The starting design is a nanobody that sits with its CDR loops across a patch of helix, strand and loop on the delta subunit of mitochondrial ATP synthase from Schizosaccharomyces. All structures and binding changes here are computed, and none has been measured.

Target: MFRLSNYMLRKSQFPQGLVRAPFGIRGYAQAVQKNEKLVLSMALPYQTIYEKVPVTQVDIPAEDGEMGILKDHVPMIQCLKPGVISVTDESSNKSKYFISGGFAVQQPSNELSITVPEAYKLEDFSSSVANQLLEKHKAEMNSSDEGVAAEAAVRVSVLESLVRALK

Starting binder: QVQLVESGGGLVRTGGSLRLSCAASGSNLVLNVRKWYRQAPGLQREWIATIRNKGETDYASSVEGRFTGSRENEETVYLYLNNLEPEDTAVYYCEVYDFLDRVSYWGQGTQVTVSS

A model of the two together, with the target as the first chain:
């Protein structure tokens, strides 16, 4: 029943770097450091789009209105509505993503974290189909079936944002 | 409403090639991205390629360099399967995503069988 002597003879059972935490001391000192630039992390549940990438500005579709985030923005947590995330890199190039919703967290360290259930580059959307569907679902908002009208209203809200973004 | 039809599967020998096609009819979706998956017997469905609106492509590491996707038009995409091995034996599926309703549409699949 006793296996202590056998246990203590195995070098591989005590990895030197895994459990000893001079790492914790170094990590603590580094954890209070503020980034000089705005650093973006943006992820889906199954994919990372940005991983701690220095950027100039991120525009987000917050529930209270569109807002631009630059370095030294106050710490915040925002719920995102359907709309466009625009990322301006250090070369002033913009990348635009259409999202269905999500959350954005700006930390005092200048790290902005964005989590969305899905995001697609704006180029992947068809403007002609978006306009076509917008007209269709606007008509369905007049349905006497309250369920159909309510679903159509949700689709119209998303499509109006998408059509605006694709102009 | 959306109907996807995969075709071009068949029996080929090791080292052979096939061209799969995926045609979407009745597709009235704002997101114009086509994905290819495959499912071998007893395994989970595996993503293998994405063909984007303007023809840009992404591949799973398991098929990169051997498989090539292309877009003919808004309705039709292809997947070229080269240097096929028995491990590539599977039913190949095409998928589109309805961004508004957050639902995927799939075709019935096309069987690819690679013999030694």
């Amino acid at each position: 029943m006793f296996r202590l002597s056998n246990y203590m003879l195995r070098k591989s059972q005590f990895p030197q770097g895994l459990v000893r935490a001079p790492f914790g001391i170094r990590g603590y000192a580094q954890a209070v450091q503020k980034n000089e630039k705005l650093v973006l992390s943006m992820a889906l549940p199954y994919q990372t789009i940005y991983e701690k990438v220095p950027v100039t500005q991120v525009d987000i579709p917050a529930e209270d209105g569109e807002m631009g985030i630059l370095k030294d923005h106050v710490p915040m947590i925002q719920c995102l509505k359907p709309g466009v995330i625009s990322v301006t890199d250090e070369s002033s190039n913009k990348s635009k993503y259409f999202i269905s919703g999500g959350f954005a967290v700006q930390q005092p360290s200048n790290e902005l974290s964005i989590t969305v259930p899905e995001a697609y580059k704006l180029e992947d959307f068809s403007s002609s189909v978006a306009n076509q569907l917008l007209e269709k679902h606007k008509a369905e908002m007049n349905s006497s079936d309250e369920g159909v009208a309510a679903e159509a209203a949700v689709r119209v809200s998303v499509l109006e944002s998408l059509v605006r973004a694709l102009k | 409403q959306v109907q996807l039809v995969e075709s071009g599967g068949g029996l080929v020998r090791t080292g052979g090639s096939l061209r799969l096609s995926c045609a979407a009819s009745g597709s009235n979706l704002v997101l114009n991205v086509r994905k290819w998956y495959r499912q071998a017997p007893g395994l989970q469905r595996e993503w293998i390629a994405t063909i984007r609106n303007k023809g840009e492509t992404d591949y799973a590491s398991s098929v990169e360099g051997r498989f090539t996707g292309s877009r003919e038009n808004e309705e039709t995409v292809y997947l070229y399967l080269n240097n096929l091995e028995p491990e590539d034996t599977a039913v190949y599926y095409c998928e589109v995503y309805d961004f508004l309703d957050r639902v995927s549409y799939w075709g019935q699949g096309t069987q690819v069988t690679v013999s030694s």

Numbering is sequential along each chain, with no antibody scheme. The binder's CDR1 lies along the target's Asp124 to Ala130, with backbone hydrogen bonds from Val30 to target Ser126 and from Asn32 to target Asp124. In CDR2, Arg52 forms a salt bridge with that same aspartate. CDR3 reaches the target's Phe98, Glu118 and Tyr120, and the helix carrying Arg155. Each variant is compared with the reference, the best design so far, which is initially this one.

## Tyr97 to Phe

With phenylalanine in place of Tyr97, predicted binding weakens. This CDR3 tyrosine hydrogen-bonds to target Glu118 and rests against Tyr120. Phenylalanine, lacking the hydroxyl, keeps only the Tyr120 contact, and binder Asn53 also loses its bond to the target's Glu123 backbone. One variant cannot tell us which loss matters.

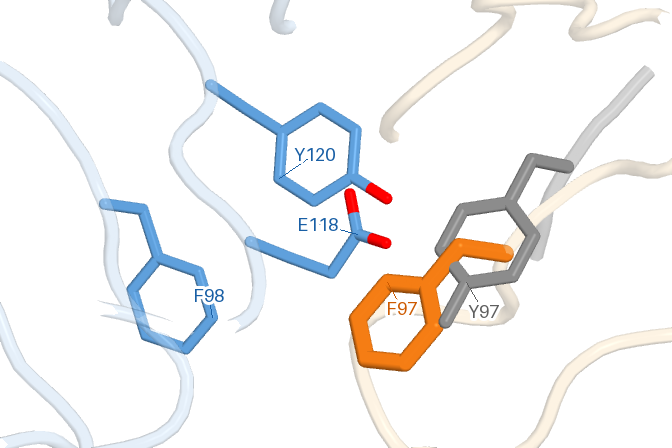
Phenylalanine in place of Tyr97 near target Phe98, Glu118 and Tyr120, with the old side chain gray, the new one orange and target residues blue. Here and below, any dashes link polar atoms that lie close in one sampled model; the description keeps to bonds found in a majority of the models.

## Arg102 to Gly

For glycine in place of Arg102, computed binding is essentially unaltered. The CDR3 arginine only grazes target Glu118, so there is little to lose. Binder Lys35 picks up a salt bridge to that glutamate, while Asn32 and Asn53 lose hydrogen bonds to the target.

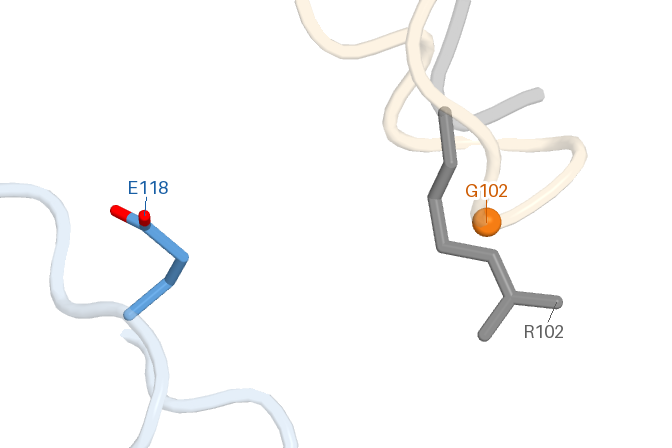
Glycine in place of Arg102, with target Glu118.

## Asp101 to Pro

The predicted outcome of proline in place of Asp101 is a loss of binding. The CDR3 salt bridge to target Arg155 disappears, the binder shifts, and its Val30 leaves target Phe125 and Leu162. Proline's restricted backbone may suit this loop poorly.

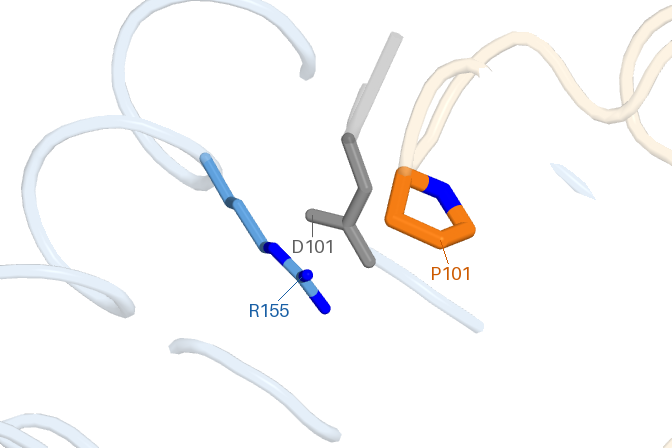
Proline in place of Asp101, with target Arg155.

## Asp101 to Trp

Tryptophan in place of Asp101 makes modelled binding deteriorate relative to the reference. The ring lies against target Arg155 but cannot pair with its charge, and binder Val30 loses target Val129 and Leu162. The bulk may disturb how the binder sits.

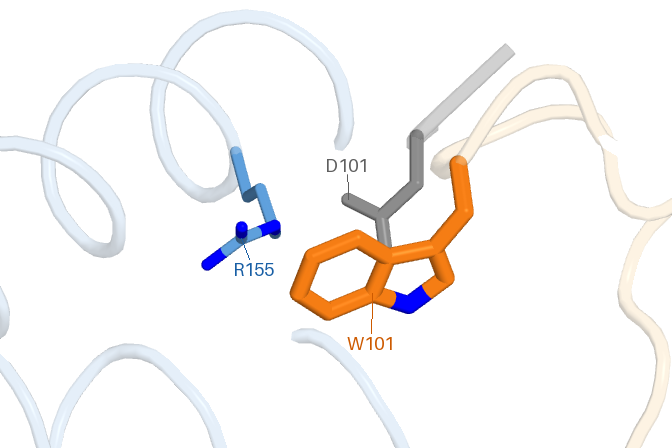
Tryptophan in place of Asp101, with target Arg155.

## Asp101 to Gln

The expected consequence of glutamine in place of Asp101 is preserved binding. Glutamine hardly reaches target Arg155, so the salt bridge appears dispensable. Proline and tryptophan therefore probably suffer from their shapes, where a flexible polar side chain is tolerated.

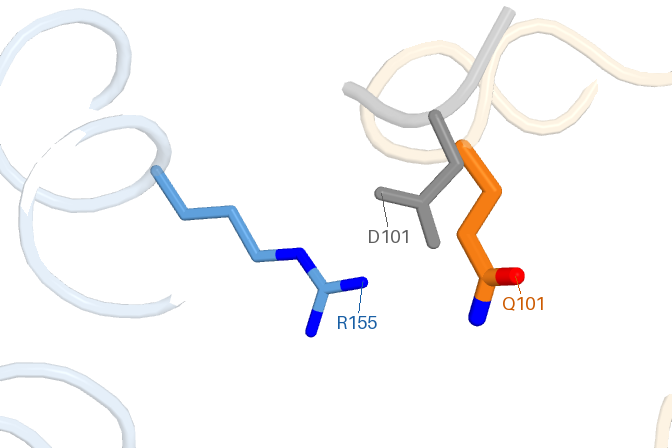
Glutamine in place of Asp101, with target Arg155.

## Val33 to Ala

With alanine in place of Val33, binding is predicted to weaken. The CDR1 valine sits against target Asp124, which alanine only brushes. Binder Asn53, Tyr97 and Phe99 also lose contacts, suggesting that valine's branched side chain helps seat the neighbouring loops.

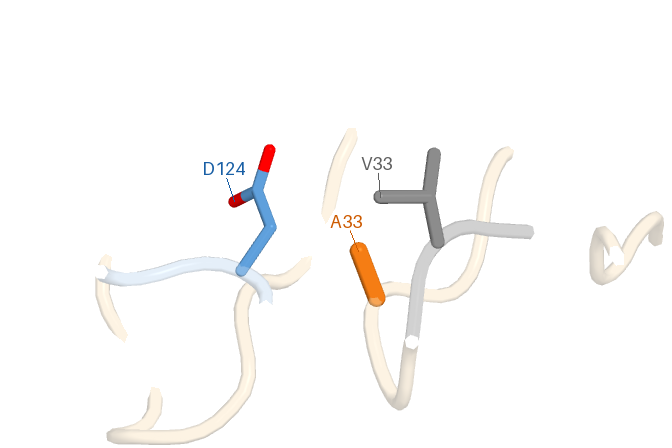
Alanine in place of Val33, with target Asp124.

## Tyr97 to Asp

Aspartate in place of Tyr97 leaves computed binding about the same. It gives up both target Glu118 and Tyr120, while new contacts appear elsewhere, including binder Val30 with target Leu133. Losing the tyrosine's hydrogen bond thus cannot by itself explain the phenylalanine result, and the contacts leave the difference unresolved.

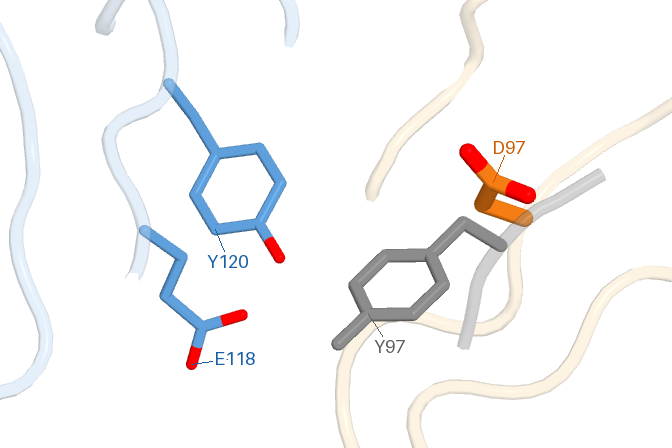
Aspartate in place of Tyr97, with target Glu118 and Tyr120.

## Asn28 to Glu

The predicted outcome of glutamate in place of Asn28 is improved binding. In CDR1, asparagine only skims the target helix at Val129, Gln132 and Leu133, whereas the longer glutamate settles against Val129. Further off, binder Lys35 gains a salt bridge to target Glu118 and a hydrogen bond to Tyr120, while binder Tyr97 loses its bond to Glu118. The benefit may come from local packing or this wider adjustment. This variant becomes the reference.

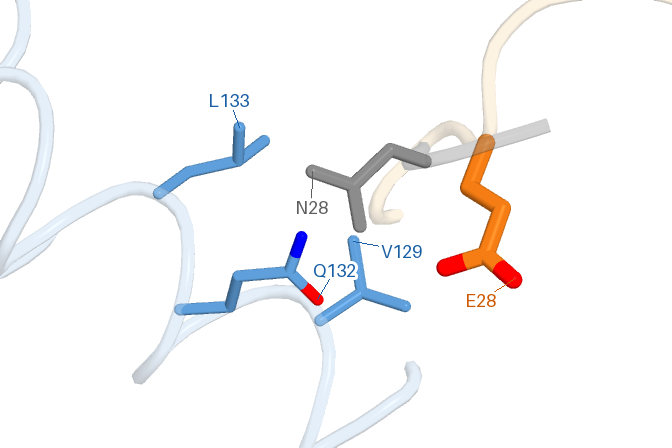
Glutamate in place of Asn28, with target Val129, Gln132 and Leu133.

## Tyr97 to Trp

With tryptophan in place of Tyr97, modelled binding persists at about the level of the new reference. The larger ring keeps target Tyr120 but loses Glu118. Taken together, the substitutions here show no simple preference for size or aromatic character.

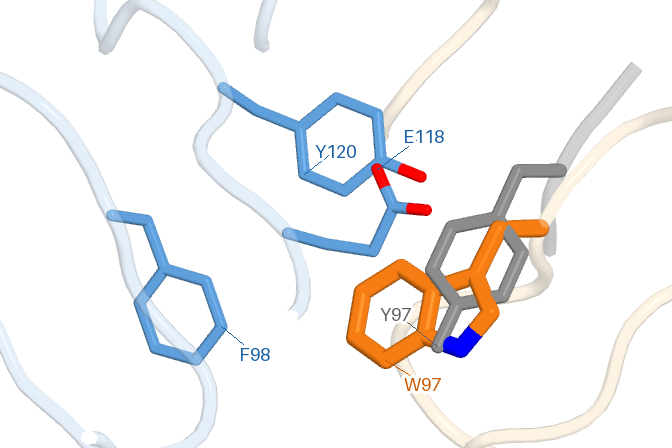
Tryptophan in place of Tyr97, with target Phe98, Glu118 and Tyr120.

## Leu100 to Tyr

The expected consequence of tyrosine in place of Leu100 is greatly weakened binding. The CDR3 leucine nestles against Val158 and Leu159 on a target helix. Tyrosine instead hydrogen-bonds to target His137 and Arg155, while binder Phe99 loses target Tyr120. The ring is probably too large for the hydrophobic spot, and its new polar bonds do not compensate.

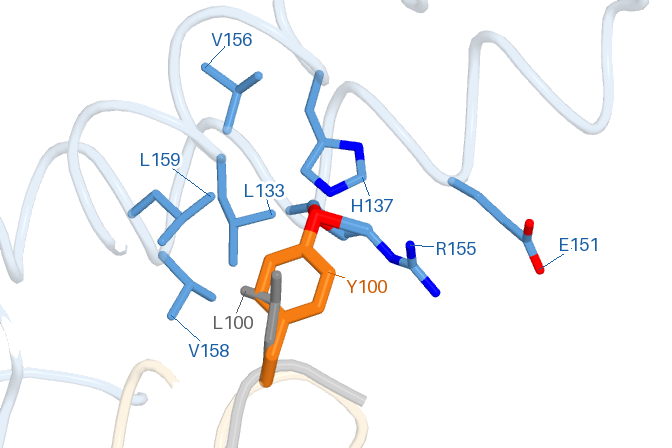
Tyrosine in place of Leu100, with target His137, Arg155, Val158 and Leu159.

## Asn32 to Leu

With leucine in place of Asn32, predicted binding weakens. The CDR1 backbone bond to target Asp124 survives and leucine adds a contact with Ser126, but binder Glu28 comes off target Val129. A hydrophobic side chain may be a poor match for this polar spot.

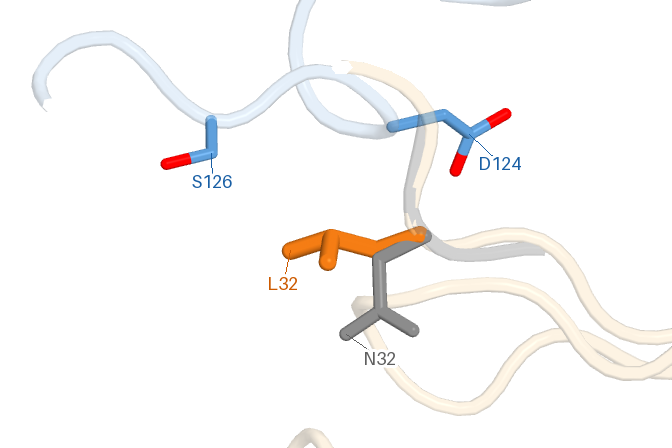
Leucine in place of Asn32, with target Asp124 and Ser126.

## Phe99 to Ile

For isoleucine in place of Phe99, computed binding is roughly unaltered. This CDR3 ring touches the target's Phe98, Ile99, Ser100, Tyr120 and Phe125. Isoleucine retains only Phe98 and Phe125, which suggests that nonpolar contact with those rings is what counts.

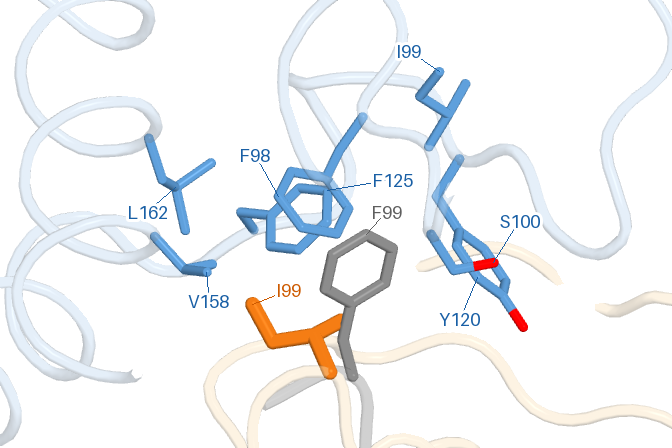
Isoleucine in place of Phe99, with target Phe98, Tyr120 and Phe125.

## Leu100 to Val

The outcome of valine in place of Leu100 is no clear change in predicted binding. Valine keeps target Leu159 and trades Val158 for Arg155. Set beside tyrosine, this points to a preference for a compact aliphatic side chain.

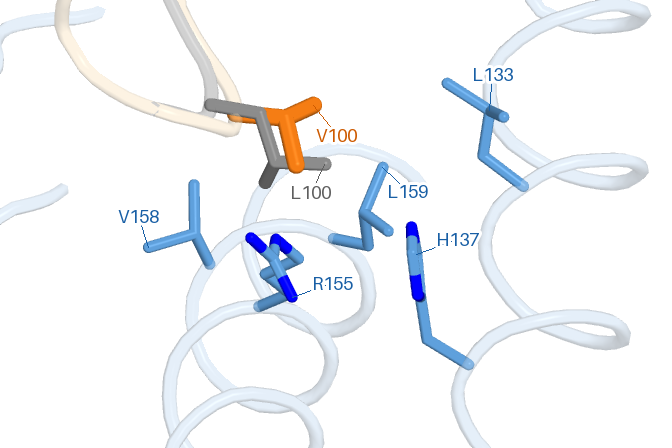
Valine in place of Leu100, with target Arg155, Val158 and Leu159.

## Asn53 to Phe

Phenylalanine in place of Asn53 makes modelled binding deteriorate. The CDR2 asparagine hydrogen-bonds to the backbone of target Glu123. The ring spreads over target Asp124, Phe125 and Ser126 but cannot make that bond, so the extra contact seems a poor exchange.

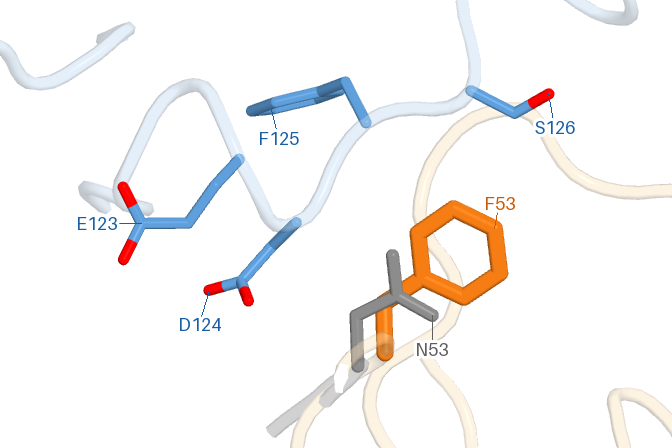
Phenylalanine in place of Asn53, with target Glu123 to Ser126.

## Thr57 to Pro

The expected consequence of proline in place of Thr57 is strengthened binding. Neither residue makes lasting contact with the target, so the contacts do not explain it. Proline might stiffen CDR2 in a useful shape, but that is conjecture. This variant becomes the reference, carrying Glu28 with it.

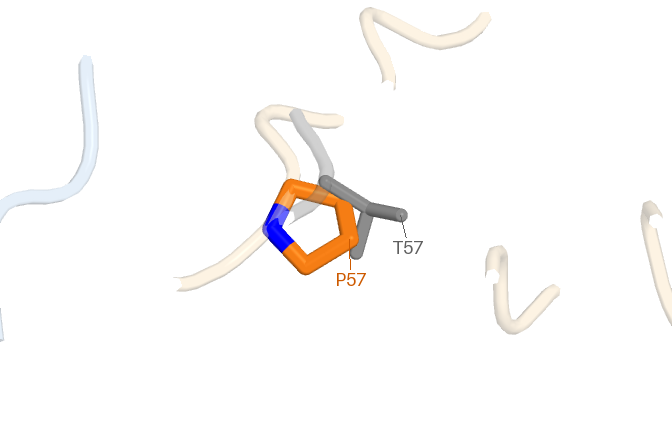
Proline in place of Thr57, with no target residue close enough to be drawn.

## Phe99 to Tyr

With tyrosine in place of Phe99, predicted binding weakens. It keeps target Phe98 and Phe125, gains Val158 and hydrogen-bonds to the target's Ile99 backbone, but leaves Ser100 and Tyr120. Isoleucine gives up those contacts without a clear penalty, so the likelier problem is fitting a hydroxyl into a largely nonpolar site.

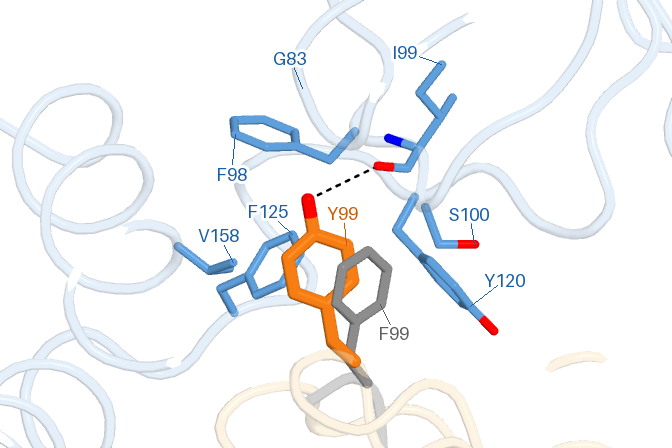
Tyrosine in place of Phe99, with target Phe98, Ile99, Tyr120, Phe125 and Val158.

## Tyr59 to His

For histidine in place of Tyr59, computed binding is much the same. Neither side chain at this CDR2 position holds on to the target, which is consistent with the swap being tolerated.

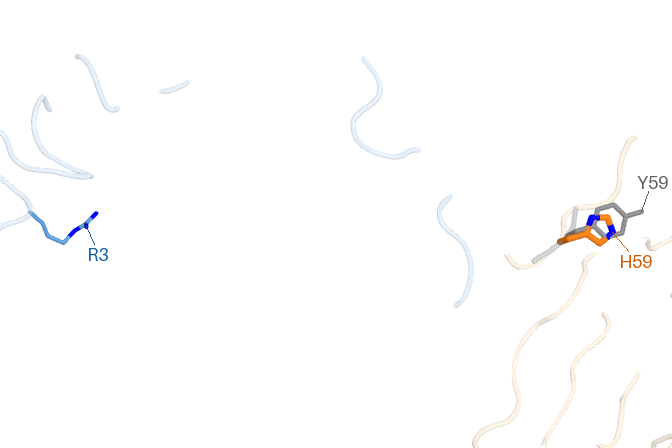
Histidine in place of Tyr59, with target Arg3.

## Val30 to Leu

The predicted outcome of leucine in place of Val30 is little change in binding. Leucine keeps CDR1's contacts with target Phe125, Val129, Ala130 and Leu162, along with the backbone bond to Ser126, and also reaches Leu133. The patch apparently has room for more bulk without rewarding it.

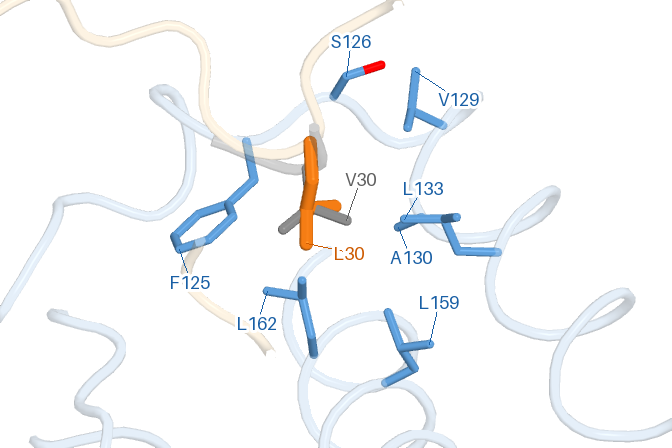
Leucine in place of Val30, with target Phe125, Val129, Ala130, Leu133 and Leu162.

## The resulting design

The best design has glutamate in place of Asn28 and proline in place of Thr57. It is predicted to bind better than the starting design, with a confidently modelled interface.

Final binder: QVQLVESGGGLVRTGGSLRLSCAASGSELVLNVRKWYRQAPGLQREWIATIRNKGEPDYASSVEGRFTGSRENEETVYLYLNNLEPEDTAVYYCEVYDFLDRVSYWGQGTQVTVSS

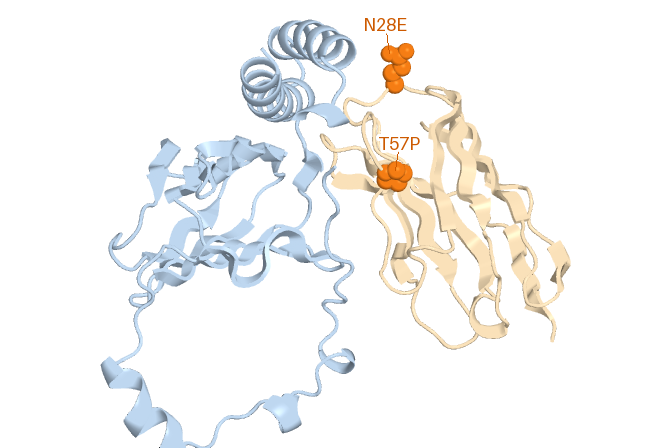
The whole final complex, with the target pale blue, the binder pale orange and the substituted side chains Glu28 and Pro57 as orange spheres.

The predictions favor a nonpolar core made by binder positions 30, 99 and 100, covering the target's Phe98, Phe125, Leu159 and Leu162. Valine or leucine suits 30, phenylalanine or isoleucine suits 99, and leucine or valine suits 100. Tyrosine is disfavored at 99 and strongly so at 100, despite its added hydrogen bonds.

Around target Glu123 to Ser126, they favor keeping the binder's polar Asn32 and Asn53 over larger hydrophobic residues, and Val33 over alanine. Binder Glu28 against target Val129 is preferred, as is Pro57 away from the interface. Facing target Arg155, binder position 101 accepts aspartate or glutamine, while proline and tryptophan are best avoided. Binder positions 59, 97 and 102 look more forgiving, apart from phenylalanine at 97. Overall, the predictions favor side chains that match the size and polarity of their spot over those that merely reach more of the target.